User: What is the target, and where does the binder sit?

Model: It is an HTH hxlR-type domain-containing protein from Actinomycetes, possibly just one domain of it. The site spans strands bearing charged and nonpolar side chains, neighbouring helix residues and a hydrophobic stretch at the chain's end.

User: Here is the target: MVLRSDWSERPCPIARGINAVGDPWVLLILRELVAGVYRFDQIREQIGAAENILAKRLKHMVEEGLAVRAPYQDGSQRRFEYFPTQAGADALPILHAYSLWAEKHTPSESHGSRLGIICRGCGQESSTGESCSNCGVGLTTKTVSWIRPTDEDHSPRPLTDLVV

And the starting minibinder: SEEEAEELIDEAARIVVDFQRNPDPDDAQDRAFLRRLENILDRIYEIVGGSSIEYRNMKRILEQQLKNYEERARERAAQ

Folding the sequences together gives this model.
Amino acid sequence: MVLRSDWSERPCPIARGINAVGDPWVLLILRELVAGVYRFDQIREQIGAAENILAKRLKHMVEEGLAVRAPYQDGSQRRFEYFPTQAGADALPILHAYSLWAEKHTPSESHGSRLGIICRGCGQESSTGESCSNCGVGLTTKTVSWIRPTDEDHSPRPLTDLVV
Amino acid sequence: SEEEAEELIDEAARIVVDFQRNPDPDDAQDRAFLRRLENILDRIYEIVGGSSIEYRNMKRILEQQLKNYEERARERAAQ
């Protein structure tokens, strides 16, 4: 199945959204960036992408204004970190929609196979992705913690504070 | 040169990220940060022009930082 055709000239806003974030690797990278994973090698380890695939997708995300690249020194080597822009962070409801849809329609028999969406305003898990199902506050990187299925520790972890 | 613009873009990005690590900037720190970022953006514009994707993306980042400043200024005034 191919969702990587150029959709940028279509009038439909859904199609324009697909052009920006509708690539599987872009969505998985966004998941890592909002979770506070900023370094190339760490992102690569988390998503399992080949190096050239990750580099190409990060370039696309920077060009689309979803992420920004920032240099840092690793010993004598200049390396890069990637941080979500506000446009990238605003994809959080899209990530939540994927997770909630998949939980309902692609269920796993694994007990820990779901993403816990925890509202930091009230401390309770939300059953909805854009606003808390319990207290109604908007769910953003500032107000959400995740309990990820791959973490050994089931403690909630706040999403990133570094949105540029 | 385009290489010079790339270095300015990288510098601006690092400055923004590092400033975000300050949990409670005062108004003077905010204004100094914004002036520094604006100066770098002007230099990028001089090299690559206003139609450059790199310039437009950095301009959007500046616009977001201005919104963040306005929010913090309102919060400080409300205390």

How do they meet?

Model: Binder helix 1 lies along the target's strands and terminal loop, while helix 3 reaches target Val62, Glu63, Val68 and Gln86. All structures and binding changes here are computed, with no measurement to confirm them.

User: Call the best design so far the template. What does p.Gln64Asn + p.Leu66Lys do to it?

Model: It gives a predicted gain and becomes the template. On binder helix 3, Gln64 rests against target Gln86, whereas the shorter Asn64 hydrogen-bonds to the backbone of target Val164. Position 66 has no lasting contact either way, though the round cannot separate the swaps.

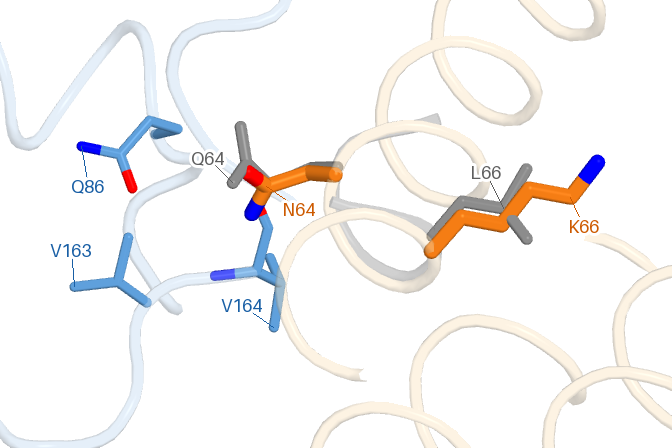
The p.Gln64Asn + p.Leu66Lys swaps with target Gln86, Val163 and Val164; old side chains are gray, new ones orange and target residues blue. Dashes in these pictures mark polar contacts in a single prediction; only those that persist from model to model count as bonds in the text.

User: How about p.Arg14Gln + p.Asn57Asp?

Model: That is a poorer predicted binder, so the template stays. On helix 1, Gln14 still touches target Pro71 but lacks arginine's hydrogen bond to that backbone and its salt bridge to target Glu81. On helix 3, Asn57 donates hydrogen bonds to the backbone of target Val62 and Glu63, which aspartate cannot do. Either loss could matter.

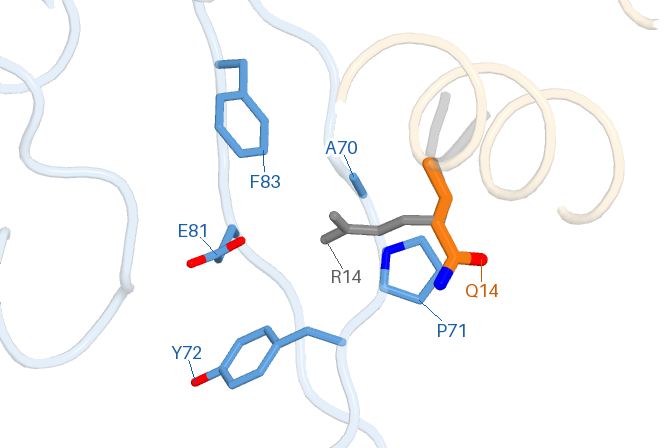
The p.Arg14Gln swap with target Ala70, Pro71 and Glu81.

User: And p.Glu7Arg + p.Val17Met, both on helix 1?

Model: The pair brings a large predicted loss and is dropped. Position 7 stays out of steady contact. Met17 keeps valine's contact with target Phe83 and reaches target Leu162, but binder Arg21 loses that leucine, Asp10 its bridge to target Arg78, and Asn64 its hydrogen bond. The longer side chain may unsettle its surroundings.

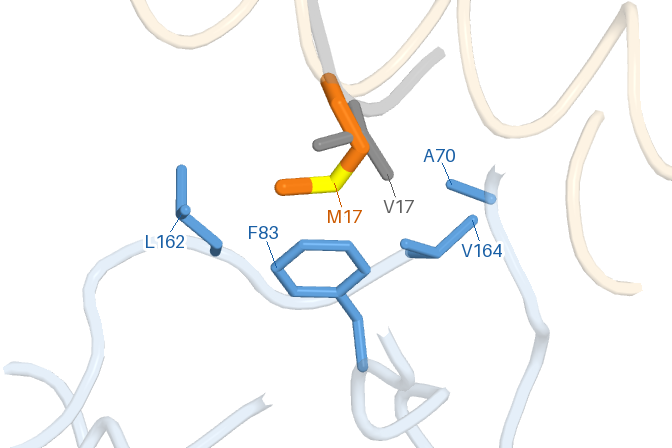
The p.Val17Met swap with target Phe83 and Leu162.

User: What comes of p.Glu6Arg + p.Val17Arg + p.Arg21Gln + p.Asn57Ser?

Model: A far poorer predicted binder, also discarded. It cannot be placed reliably on the target, so its contacts are unknown. In the template, these positions respectively meet target Arg69, Phe83, Leu162 and the Val62 and Glu63 backbone. Facing arginine with arginine and putting charge against a nonpolar ring are plausible costs.

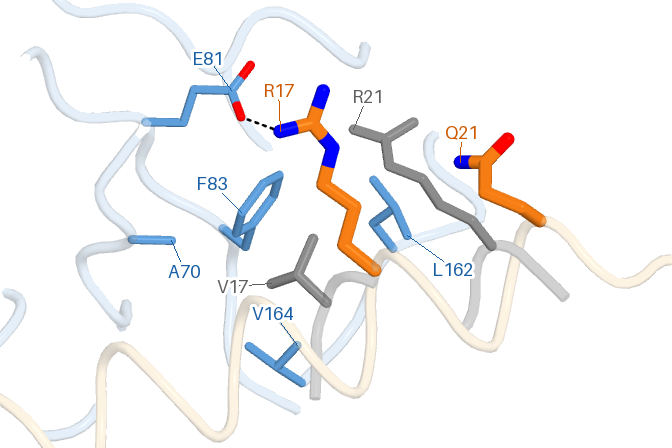
The p.Val17Arg + p.Arg21Gln swaps with target Glu81, Phe83 and Leu162.

User: What about p.Ile53Leu + p.Ile61Gln on helix 3?

Model: Predicted binding suffers a large loss, and the template holds. Binder Ile61 nestles against target Val68, Thr85 and Val164, while Gln61 only grazes the valines, suggesting that a polar amide suits this patch poorly. Leu53 also gives up a faint contact with target Glu63.

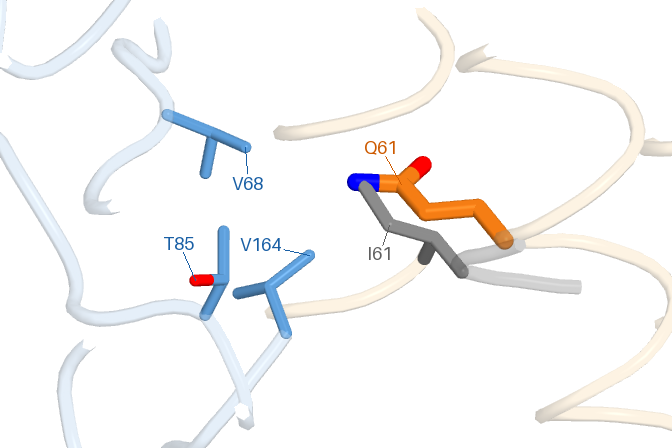
The p.Ile61Gln swap with target Val68, Thr85 and Val164.

User: How does p.Asp10Gln + p.Gln20Lys + p.Ile61Phe + p.Gln65Tyr fare?

Model: It is a much poorer predicted binder and is set aside. On helix 1, neutral Gln10 forfeits the salt bridges to target Arg69 and Arg78, though Lys20 adds a hydrogen bond to the backbone of target Asp161. On helix 3, neither new ring holds a contact, so Ile61's packing is gone. No single swap can be blamed.

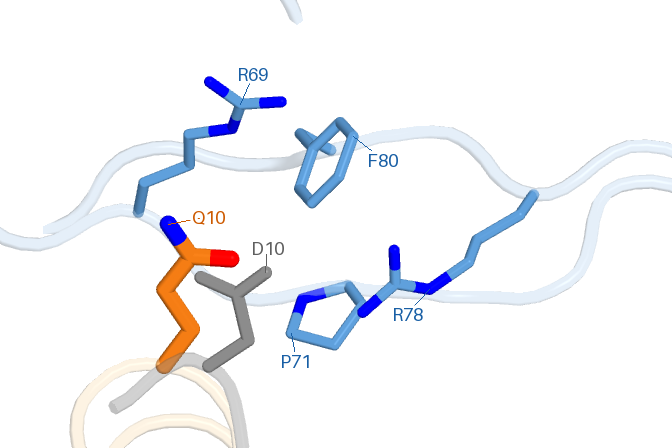
The p.Asp10Gln swap with target Arg69, Pro71 and Arg78.

User: And p.Gln20Leu alone?

Model: This is a better predicted binder and the new template. Binder Gln20 hydrogen-bonds to the backbone of target Val163 and touches Val164. Leucine surrenders that bond but lies against both target Leu162 and Val164, so nonpolar contact apparently repays the loss here.

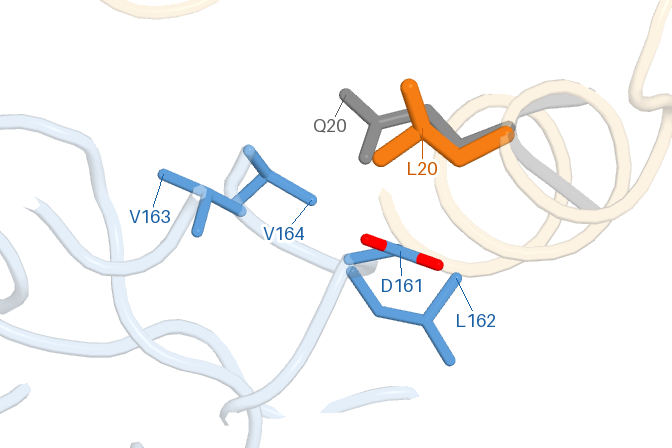
The p.Gln20Leu swap with target Leu162, Val163 and Val164.

User: What does p.Glu70Ala + p.Glu71Ala do?

Model: Predicted binding is about unchanged, and the template keeps its glutamates. Neither helix 3 position holds the target steadily in this round, before or after, which may be why removing their charges matters little.

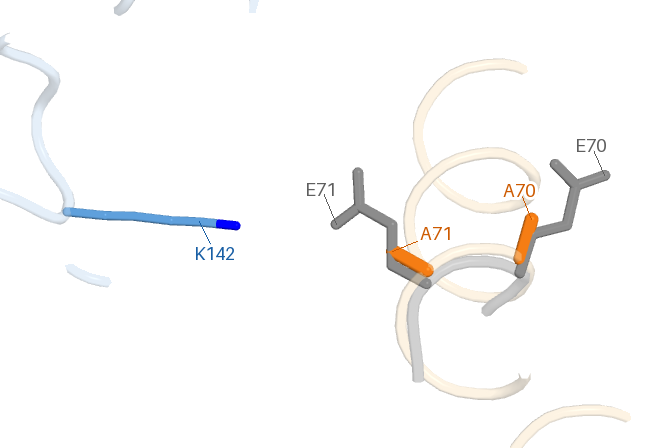
The p.Glu70Ala + p.Glu71Ala swaps with target Lys142.

User: What about p.Val16Ala + p.Tyr45Arg + p.Ile53Lys + p.Ile61Val?

Model: Together they yield a predicted gain, and all four carry forward. Where Ile53 only brushes target Glu63, Lys53 forms a salt bridge with target Glu64. The smaller Ala16 and Val61 still meet target Val164, though Val61 loses target Val68 and Thr85. Position 45, on helix 2, stays uninvolved. Binder Arg21 gains target Glu81 and Phe83, and Asn64 bonds to the backbone of target Val163. Smaller side chains may let the helices settle differently, but the credit cannot be divided.

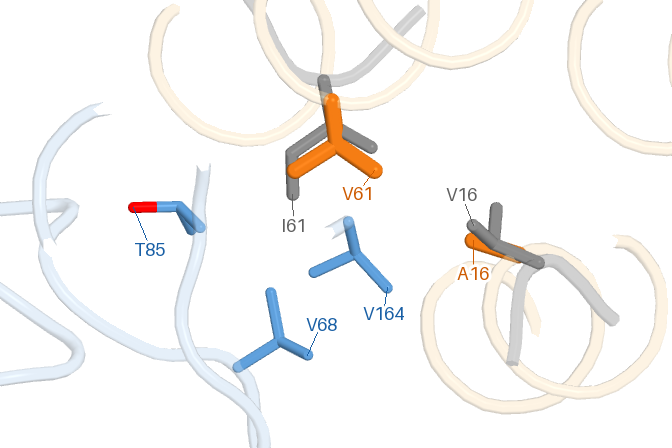
The p.Val16Ala + p.Ile61Val swaps with target Val68, Thr85 and Val164.

User: And p.Val17Met by itself?

Model: It produces a predicted loss, so valine stays. Methionine again touches target Leu162 as well as Phe83, but binder Arg14 loses its bonds to target Pro71 and Glu81, and Ala13 leaves target Val68. The extra length probably disturbs how helix 1 sits.

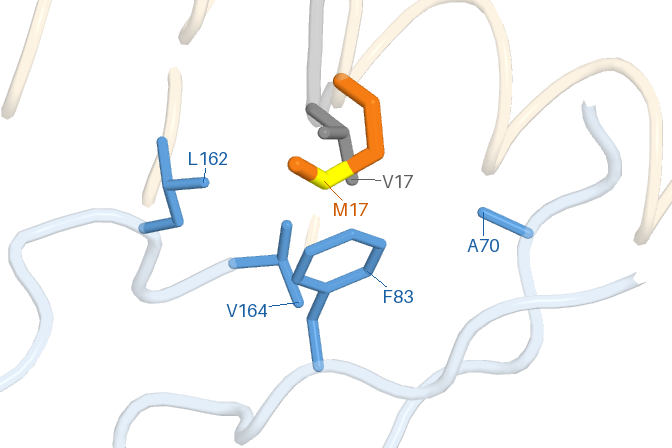
The p.Val17Met swap with target Ala70, Phe83 and Leu162.

User: How does p.Leu20Gln + p.Asp26Thr compare?

Model: It is predicted to be roughly level, leaving the template in place. Gln20 retains target Leu162 and Val164 but not Val163, and binder Arg21 loses target Glu81 and Phe83. Loop position 26 has no stable contact. Leucine's earlier advantage may depend on the surrounding residues.

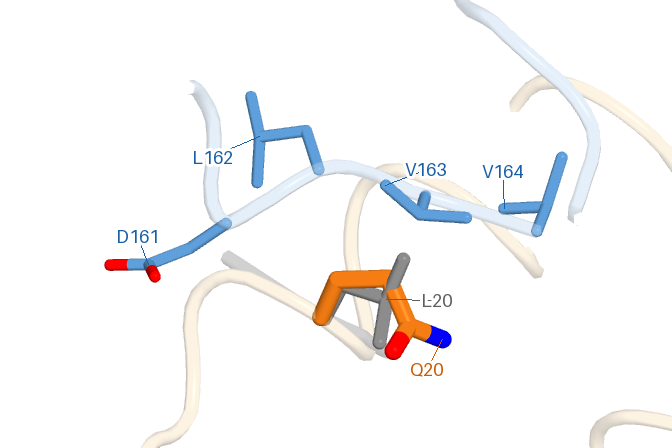
The p.Leu20Gln swap with target Leu162, Val163 and Val164.

User: What follows from p.Ala13Leu + p.Val17Ala?

Model: A large predicted loss, so neither is kept. Leu13 still meets target Val68 and Ala70, and Ala17 still meets target Phe83. However, binder Glu6 and Asp10 lose their bridges to target Arg69, and Arg14 its bond to target Pro71. Redistributing bulk may tilt helix 1 away from these partners.

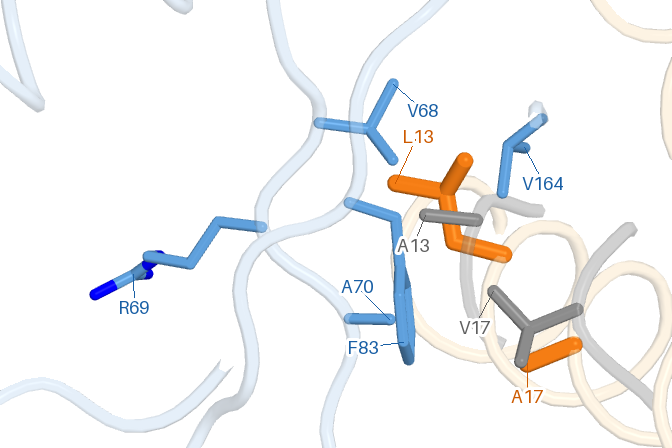
The p.Ala13Leu + p.Val17Ala swaps with target Val68, Ala70 and Phe83.

User: And p.Val61Phe?

Model: It makes a far poorer predicted binder, and Val61 remains. The ring touches target Val68 as well as Val164, yet binder Ala16 loses target Val164, while Leu20 and Asn64 lose their hold on target Val163. Phenylalanine seems too bulky for a space that accepts valine or isoleucine.

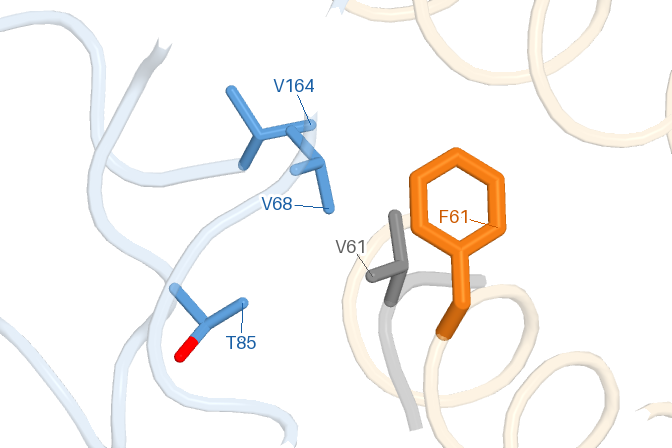
The p.Val61Phe swap with target Val68, Thr85 and Val164.

User: What about p.Asp10Tyr + p.Leu20Val?

Model: The prediction hardly moves, and the template stands. Tyr10 replaces aspartate's salt bridges with a hydrogen bond to target Arg69 and packing against target Arg69, Pro71 and Phe80. The shorter Val20 reaches only target Leu162, and binder Glu6 and Arg21 lose their bridges. The ring's contacts may offset these losses.

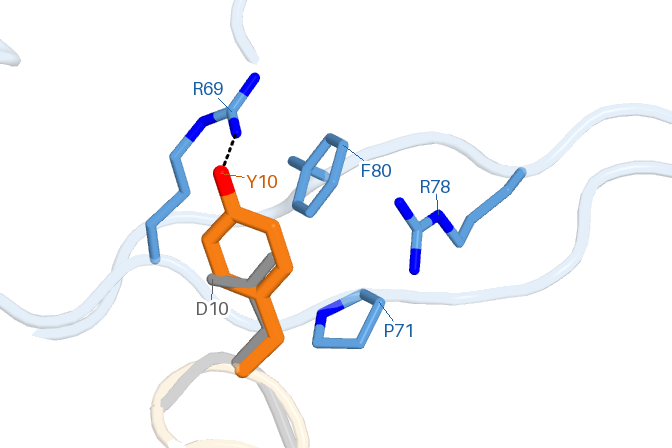
The p.Asp10Tyr swap with target Arg69, Pro71, Arg78 and Phe80.

User: And p.Arg21Lys?

Model: It shows neither a clear predicted gain nor a loss, so arginine stays. Binder Lys21 keeps target Leu162 but lacks the bridge to target Glu81 and the contact with Phe83, suggesting that those add little.

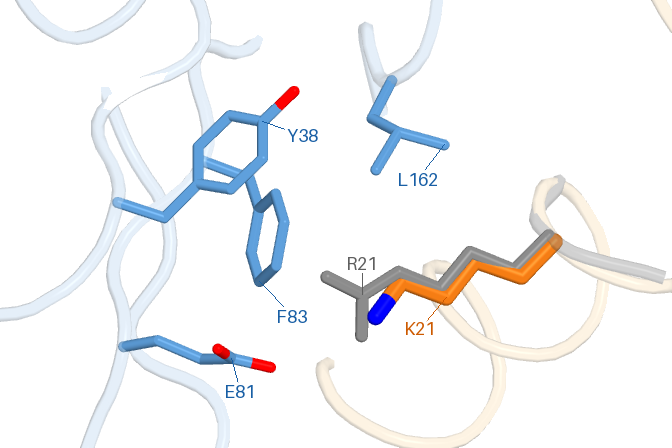
The p.Arg21Lys swap with target Glu81, Phe83 and Leu162.

User: Which design is best overall?

Model: The one carrying p.Val16Ala + p.Gln20Leu + p.Tyr45Arg + p.Ile53Lys + p.Ile61Val + p.Gln64Asn + p.Leu66Lys. It is a far better predicted binder than the start, with a confidently modelled interface.

Its sequence is: SEEEAEELIDEAARIAVDFLRNPDPDDAQDRAFLRRLENILDRIREIVGGSSKEYRNMKRVLENQKKNYEERARERAAQ

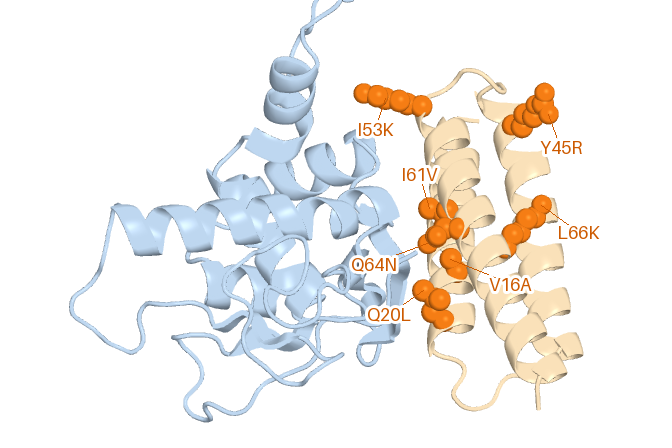
The final complex, with the target pale blue, the binder pale orange and side chains that differ from the start as orange spheres.

User: What does this target want from a binder?

Model: The predictions favor compact nonpolar side chains at binder positions 13, 16, 17 and 61, against target Val68, Ala70, Phe83 and Val164. Around them, they favor complementary charges: binder Glu6 and Asp10 facing target Arg69, Arg14 facing target Glu81, and Lys53 facing target Glu64. Binder Asn57 and Asn64 supply amides for the target's backbone. Most of these preferences rest on combined swaps.

Leucine suits binder position 20, although positions 10, 20 and 21 tolerate some alternatives. The predictions argue against methionine at 17 and phenylalanine at 61, and less directly against a polar residue at 61, moving bulk from 17 to 13, or removing the hydrogen-bond donors at 14 and 57.